Q: Which surface of the target, a bacterial MarR-type helix-turn-helix protein, does this nanobody cover?
Target: MAKRKKEIQVGVRNEKDIRREVIAAWKAAERGESPKRPVERIYFTDVATLLKTLTNRRYDLLHSLRHKGPMSARALSQLLERDYKNVHTDVKALLQIGLIETDKDGRFYVPWDRISTEIELAA
Starting binder: EVQLVESGGGLVQTGGSLRLSCTASGSNPFLNNMGWYRQVPGTQYELVAGIFVNDLTHYEDSVKGRFTISRDNAKNTLYLQMNSLKPEDTGMYYCAGRKLGERPLSWGQGTQVTVSS

In silico complex, binder last:
């Protein structure tokens, strides 16, 4: 079976539209339906929050983790030559929003091949 | 693969309280989006409450102000605090969740909540 390239969209949208999309998807499960959309979305309500979440250091972390494969936060801090406490904070933030995951051994990894960004200006 | 196990159901009088728990386990148990559904046998599932990425929460209108959803990510546990319970809250309560992406929901086996008059 050919592997589909995994993509996540990160963007800025107003809260009402975010709520409508998320709630609709979960209410579809009341009827036994599964979403067919191949792309997952993470939305923030404003650019400032997006930029505070996805900092340059966190992007560098994502890029390194994707290229080097699964590793512990300790190993990652050594690779990045950064303080462990700060790397651990970044890893937890990225885990919470879904940009990284853990495997069965507790190592962190990036499941995404592509992150695309859309910021709605007309909203 | 994720397994969800609910607990905390039971028999309670009208006006009482219950706290449901749902613990995720397995090889990769962290779930970005989680929620509670309930069902009276022979009826459609009803989404009761959800907690989603960026701490977005949702409550069904009939439970808003009475129920509170929360989670403890360190324990991979989802909670539903149910206050001021009414007989119409009676049903089987299911925990459900998923990681981001196209993955279908993982479902628990359910915990029975019975509210007597």
């Amino acid at each position: 079976m050919a592997k589909r390239k995994k993509e996540i969209q990160v963007g800025v949208r107003n809260e009402k539209d975010i709520r409508r999309e998320v709630i609709a998807a979960w209410k579809a499960a009341e009827r036994g339906e599964s979403p067919k959309r191949p792309v997952e979305r993470i939305y923030f309500t404003d650019v400032a929050t997006l930029l505070k979440t996805l900092t340059n250091r966190r992007y560098d972390l994502l890029h390194s983790l994707r290229h080097k494969g699964p590793m512990s936060a300790r190993a990652l801090s050594q690779l990045l030559e950064r303080d462990y406490k700060n790397v651990h904070t970044d890893v937890k933030a990225l885990l919470q929003i879904g940009l990284i995951e853990t495997d069965k051994d507790g190592r962190f990894y990036v499941p995404w091949d592509r992150i695309s960004t859309e910021i709605e200006l007309a909203a | 693969e994720v397994q969800l196990v609910e607990s905390g159901g039971g028999l309670v009088q009208t006006g009482g309280s219950l706290r449901l728990s749902c613990t995720a386990s397995g090889s990769n148990p962290f779930l970005n989006n989680m929620g509670w559904y309930r069902q009276v046998p022979g009826t459609q599932y009803e989404l009761v409450a959800g907690i989603f990425v960026n701490d977005l929460t949702h409550y069904e209108d009939s439970v808003k102000g009475r129920f509170t959803i929360s989670r403890d990510n360190a324990k991979n546990t989802l909670y539903l605090q149910m206050n001021s319970l009414k007989p119409e809250d009676t049903g089987m309560y299911y925990c459900a969740g998923r990681k981001l992406g196209e993955r279908p929901l993982s479902w628990g086996q359910g915990t029975q909540v019975t509210v007597s008059s």

A: It covers the helix bearing the target's Val22 and Trp26, the strand around Glu40, and the stretch from Leu95 to Lys104. Numbering is sequential along each chain, without an antibody scheme. All structures and effects here are computed predictions, with no laboratory measurement behind them.

Q: The first variant changes the binder's phenylalanine 30 to tyrosine, phenylalanine 52 to tryptophan and leucine 56 to glutamate. The originals touch, respectively, the target's Leu95 and Gln96, Val22 and Trp26, and Arg19 and Val22. Should it bind worse than the parent sequence, the best design so far?

A: Yes, it is predicted to bind worse. Both new rings keep the old partners, while Glu56 lies near the target's Glu15. Repulsion may contribute, but no mutation is isolated.

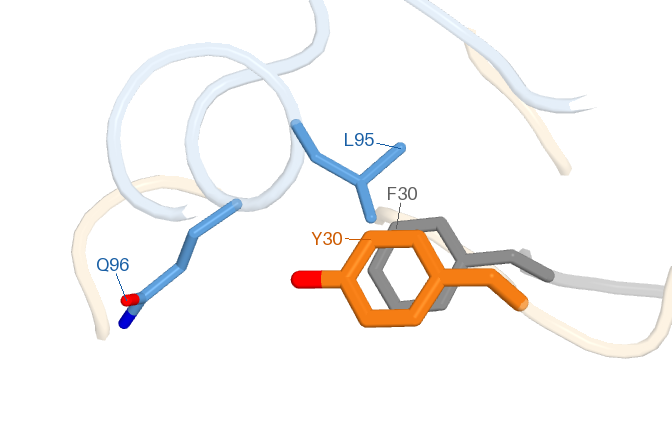
Phenylalanine 30 to tyrosine by target Leu95 and Gln96, with the old side chain gray, the new orange and the target blue. These views use one predicted model apiece and draw its polar contacts as dashes; some don't hold up in repeat predictions, and the text doesn't count them.

Q: The binder's Arg98 forms a salt bridge with target Glu40. Is binding preserved with arginine 98 to tyrosine?

A: Essentially, the prediction says. The pose shifts and the tyrosine meets target Ala25 and Trp26, perhaps offsetting the lost bridge. The parent stays.

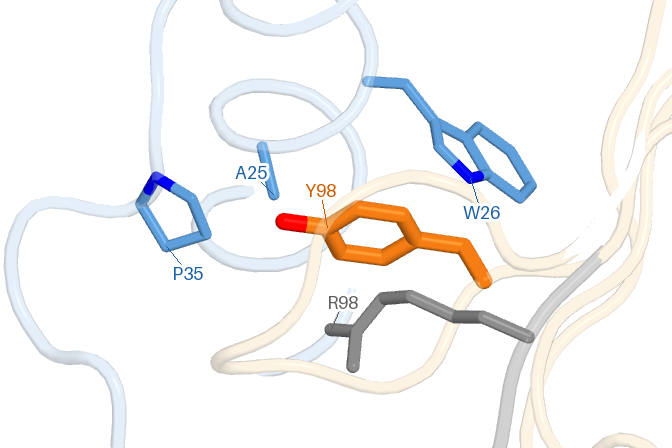
Arginine 98 to tyrosine near target Ala25, Trp26 and Pro35, with the old binder overlaid on the new pose.

Q: Binder Asn32 hydrogen-bonds to the backbone of target Leu95 and Gln96. True or false: asparagine 32 to leucine changes binding very little.

A: True, as modelled, so it is not adopted. Leucine rests against target Ile97, apparently trading hydrogen bonds for comparable nonpolar contact.

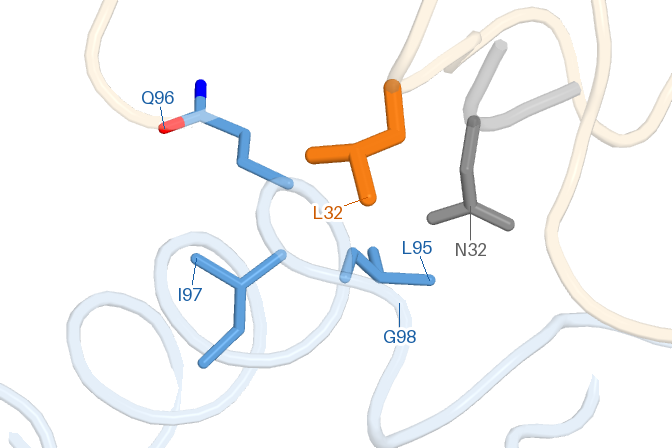
Asparagine 32 to leucine beside target Leu95 through Gly98.

Q: Take asparagine 32 to glutamine, with histidine 58 to asparagine, where the histidine touches target Ile23. Tighter or looser?

A: Tighter, by prediction, and this becomes the parent sequence. Gln32 bonds to the target's Leu95 backbone and reaches Gly98, while Asn58 touches target Arg19 as well as Ile23. Either could be responsible.

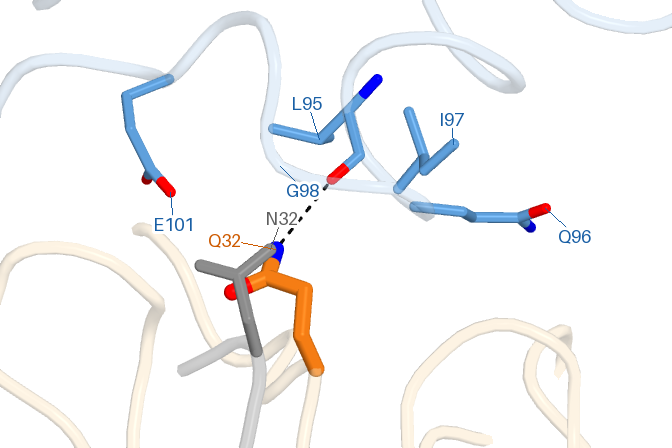
Asparagine 32 to glutamine near target Leu95, Gly98 and Glu101.

Q: Binder Leu100 lies against target Ile42. Should leucine 100 to valine bind worse?

A: No, predicted binding is about the same, and the parent stays. Valine touches target Glu40 and Gly98, so a smaller nonpolar group seems sufficient.

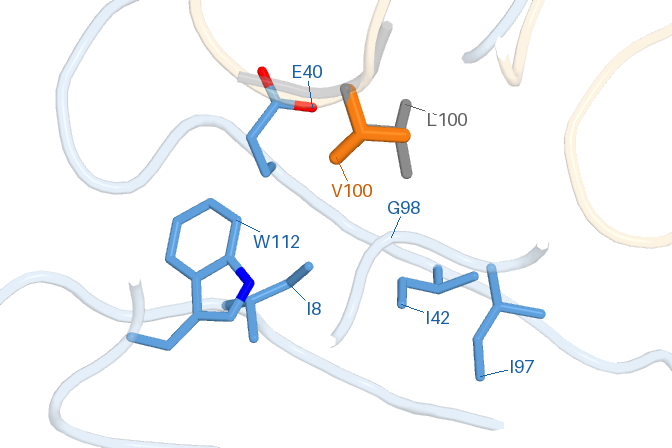
Leucine 100 to valine among target Glu40, Ile42 and Gly98.

Q: Binder Pro104 has no lasting contact with the target. Is binding preserved with proline 104 to arginine?

A: Preserved and improved in the model, so the mutation is carried forward. The arginine reaches Gly32 in a target loop. That contact may help, as might freeing the binder's backbone from proline's ring.

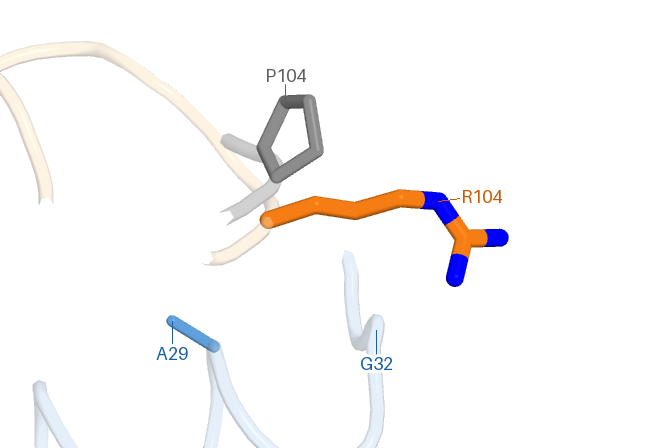
Proline 104 to arginine near target Ala29 and Gly32.

Q: Binder Leu105 sits against target Trp26, Ala29 and Glu30. True or false: leucine 105 to asparagine changes little.

A: False; predicted binding deteriorates sharply, and the variant is dropped. Asparagine only grazes Trp26, which also loses the binder's Ala96 and Arg98. A polar amide probably cannot replace leucine's cover of this hydrophobic patch.

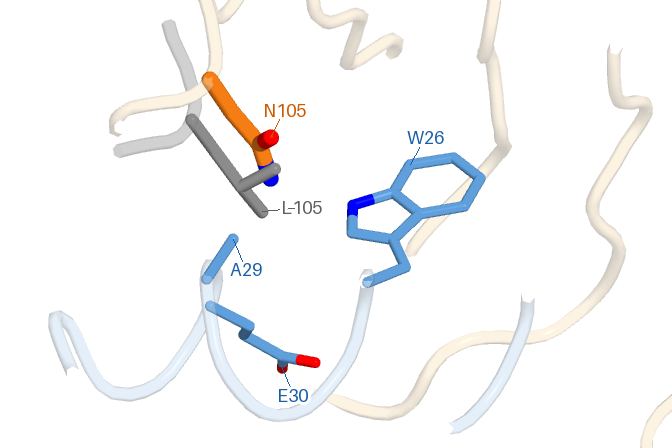
Leucine 105 to asparagine by target Trp26, Ala29 and Glu30.

Q: Binder Phe52 touches target Val22 and Trp26, and binder Leu56 touches target Glu15 and Arg19. Does phenylalanine 52 to valine with leucine 56 to aspartate bind more tightly or more loosely?

A: Far more loosely, the model says, so the parent stands. Val52 keeps only Val22, and Asp56 merely brushes target Tyr43. Both shorter side chains leave the helix less covered, though their shares of the loss are unknown.

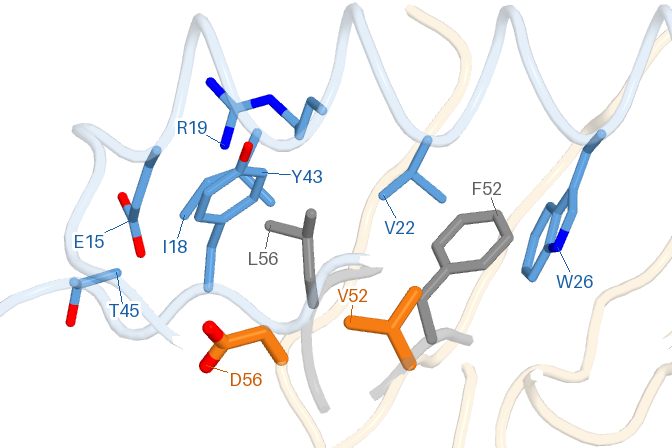
Phenylalanine 52 to valine and leucine 56 to aspartate near target Glu15, Arg19, Val22, Trp26 and Tyr43.

Q: Should phenylalanine 52 to leucine alone, replacing that same ring, bind worse?

A: Yes, it is expected to, and it is set aside. Leucine holds target Val22 but loses Trp26, suggesting that the ring's reach to the tryptophan matters beyond simple hydrophobicity.

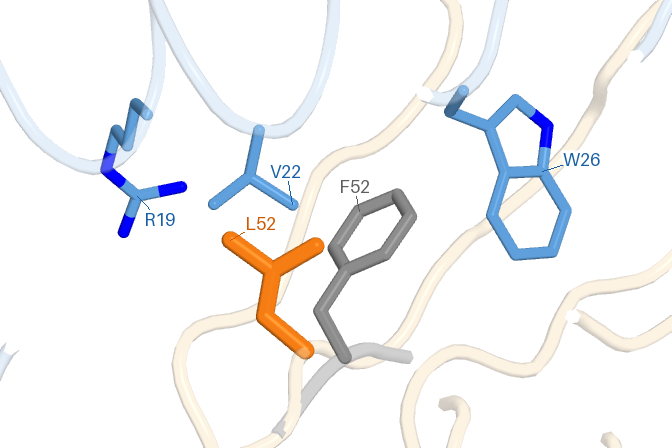
Phenylalanine 52 to leucine by target Arg19, Val22 and Trp26.

Q: Binder Phe30 leans on target Leu95. Is binding preserved with phenylalanine 30 to isoleucine?

A: Yes, essentially preserved in the prediction, leaving the parent unchanged. Isoleucine touches target Leu95 and Gln96, so a ring seems unnecessary here.

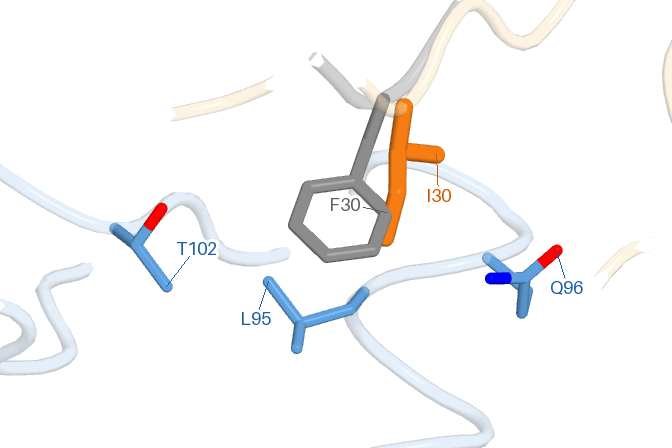
Phenylalanine 30 to isoleucine near target Leu95, Gln96 and Thr102.

Q: Binder Gln32 bonds to the target's Leu95 backbone and touches Ile97 and Gly98. Binder Asn33 touches target Trp26, and binder Arg103 bonds to target Ser34. True or false: glutamine 32 to asparagine, asparagine 33 to aspartate and arginine 103 to lysine together change little.

A: False; computed binding falls, and none is kept. Asn32 bonds to the target's Leu95 and Gln96 backbone, Asp33 puts a charge against Trp26, and Lys103 only skims the region around Ser34. Shorter reach, the charge or the lost bond could each cost something.

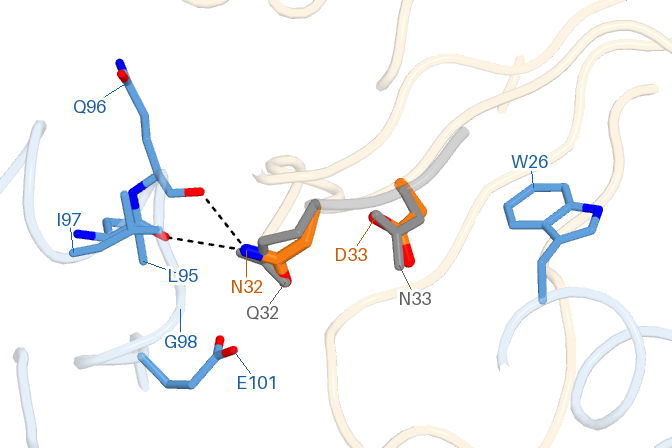
Glutamine 32 to asparagine and asparagine 33 to aspartate near target Trp26 and Leu95 through Gly98.

Q: Binder Asn54 bonds to the target's Tyr43 backbone and touches Phe44. Is asparagine 54 to phenylalanine tighter or looser?

A: Neither; it is predicted to bind about as well, and the parent stays. The ring meets target Ile42, Phe44 and Ile97, plausibly compensating for the hydrogen bond.

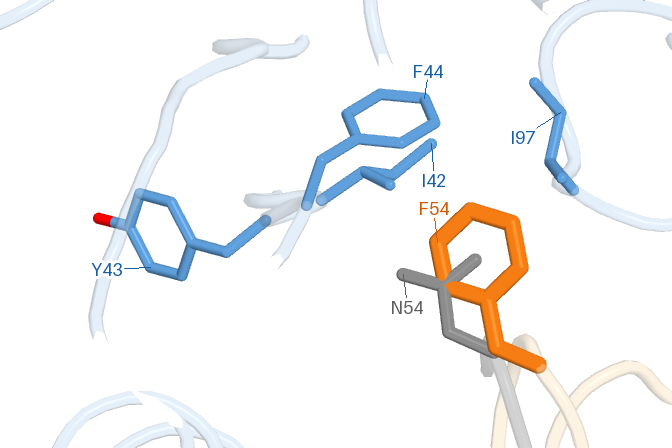
Asparagine 54 to phenylalanine among target Ile42, Tyr43, Phe44 and Ile97.

Q: Consider glutamine 32 to alanine, leucine 56 to tryptophan and arginine 103 to threonine. The originals engage the target around Leu95, at Glu15 and Arg19, and at Ser34, respectively. Should this bind worse?

A: Yes, far worse by prediction, and it is discarded. Ala32 has no stable partner and Thr103 only fleeting ones, while Trp56 meets target Glu15, Ile18 and Thr45 but leaves Arg19. Lost hydrogen bonds may matter, but the effects cannot be separated.

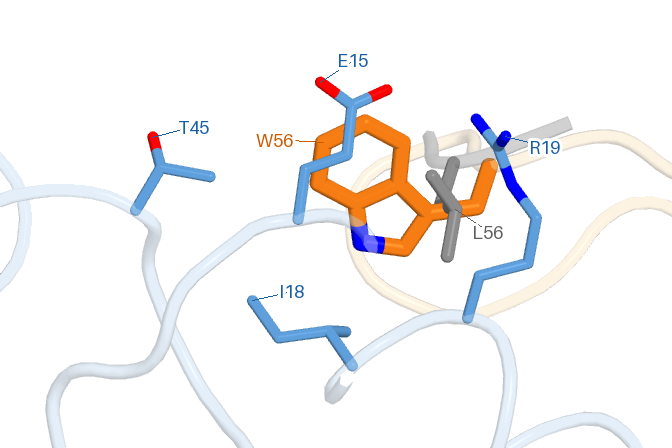
Leucine 56 to tryptophan near target Glu15, Ile18, Arg19 and Thr45.

Q: Binder Lys99 makes no consistent target contact in this parent. Is binding preserved with lysine 99 to arginine?

A: Preserved and improved, as computed, giving a new parent sequence. Arginine lies against target Glu101. Its longer, positively charged side chain may suit this acidic neighbor, although no salt bridge appears.

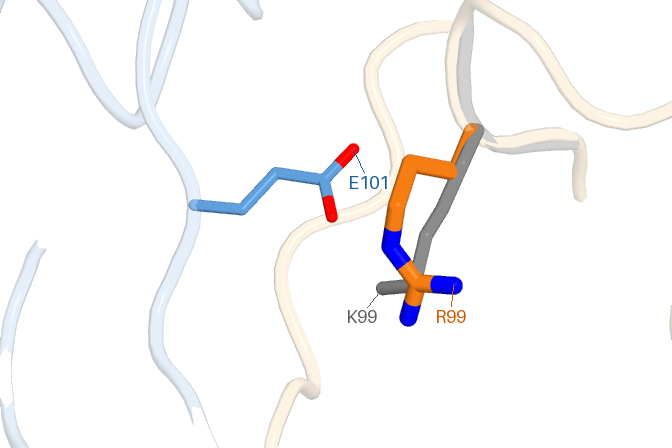
Lysine 99 to arginine beside target Glu101.

Q: Binder Leu100 now touches target Glu40, Ile42 and Trp112. True or false: leucine 100 to phenylalanine changes little.

A: False; modelled binding drops steeply, so the parent stands. The ring adds target Ile8 and Gly98, but the binder's Arg98, Arg99 and Arg103 each lose an interaction. Since valine is tolerated, the ring is probably too bulky and disturbs its own loop.

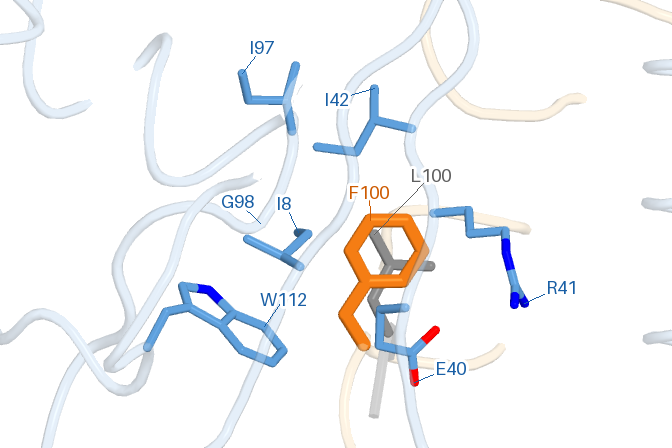
Leucine 100 to phenylalanine among target Ile8, Glu40, Ile42, Gly98 and Trp112.

Q: Binder Asn28 only brushes target Glu101 and Thr102, Asn54 engages target Tyr43 and Phe44, and Leu100 sits as before. Are asparagine 28 to serine, asparagine 54 to leucine and leucine 100 to valine together tighter or looser?

A: Tighter in the prediction, and all are carried forward. Ser28 hydrogen-bonds to the backbone of target Thr102 and Asp103, Leu54 meets target Phe44 and Ile97, and Val100 keeps leucine's partners while adding Gly98. Valine alone is neutral in an earlier parent, which hints at the other mutations without singling one out.

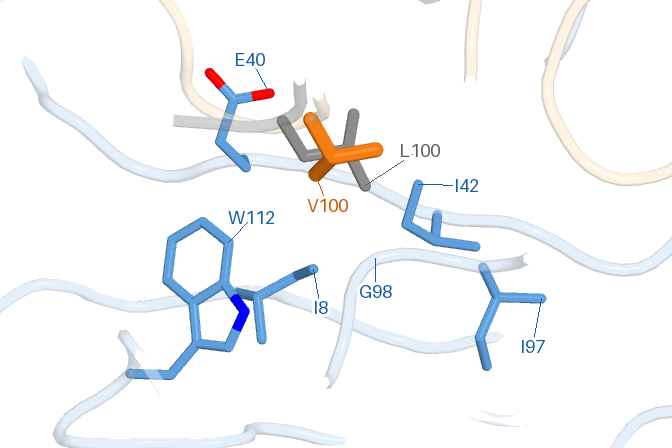
Leucine 100 to valine among target Glu40, Ile42, Gly98 and Trp112.

Q: Binder Gln32 now bonds to target Glu101 as well as the Leu95 backbone, and touches Gly98. Should glutamine 32 to threonine bind worse?

A: Yes, predicted binding is weaker, so glutamine stays. Threonine scarcely reaches the target's Leu95 through Gly98. It seems too short either to bond as the amides do or to make leucine's nonpolar contact.

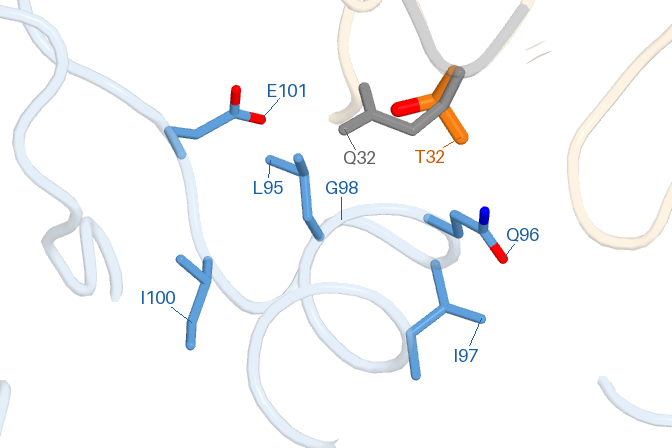
Glutamine 32 to threonine near target Leu95, Gly98 and Glu101.

Q: Binder Ala96 touches target Trp26, Arg104 touches target Gly32, and Leu105 covers target Trp26, Ala29 and Glu30. Is binding preserved with alanine 96 to threonine, arginine 104 to lysine and leucine 105 to glycine?

A: No, the model has it reduced, and the parent stays. Thr96 still meets Trp26, but Lys104 and Gly105 lose hold of the target. Losing the leucine is a likely contributor, given the asparagine result, though it is not isolated here.

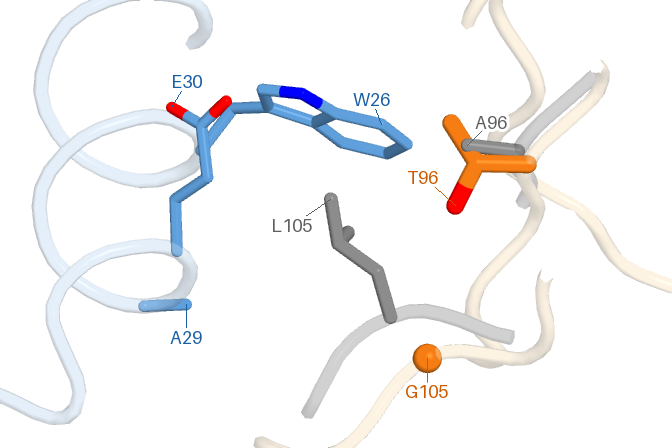
Leucine 105 to glycine and alanine 96 to threonine by target Trp26, Ala29 and Glu30.

Q: Which design comes out best overall?

A: The one carrying Ser28, Gln32, Leu54, Asn58, Arg99, Val100 and Arg104. It is predicted to bind far better than the start, with a confidently modelled interface.
Final binder: EVQLVESGGGLVQTGGSLRLSCTASGSSPFLQNMGWYRQVPGTQYELVAGIFVLDLTNYEDSVKGRFTISRDNAKNTLYLQMNSLKPEDTGMYYCAGRRVGERRLSWGQGTQVTVSS

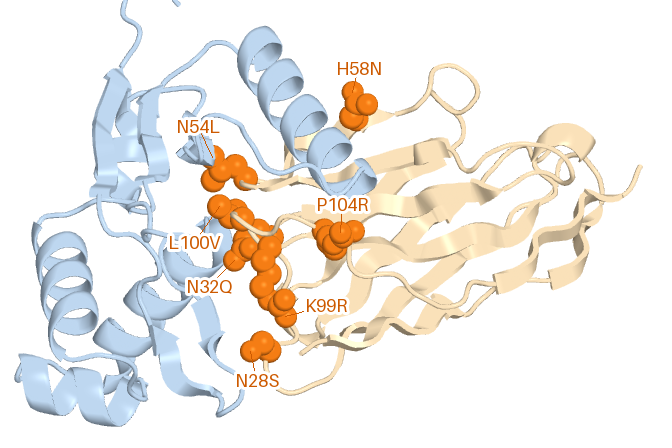
The final complex, with the target pale blue, the binder pale orange and side chains that differ from the start as orange spheres.

Q: What does this target want from a binder?

A: The predictions favor nonpolar cover for the target's Trp26, from the binder's Phe52 and Leu105. They favor a modest aliphatic side chain at binder position 100, and a residue at 32 long enough to reach the target's Leu95 loop, such as glutamine. Arginines at binder positions 99 and 104 each improve predicted binding. Ser28, Leu54 and Asn58 have support only in combinations, while binder positions 30, 54 and 98 tolerate some substitution.

The predictions argue against a smaller side chain at binder position 52, a polar one at 105, a bulky ring at 100 and threonine at 32. Acidic or very large replacements for the binder's Leu56 also look unfavorable, though they appear only alongside other mutations.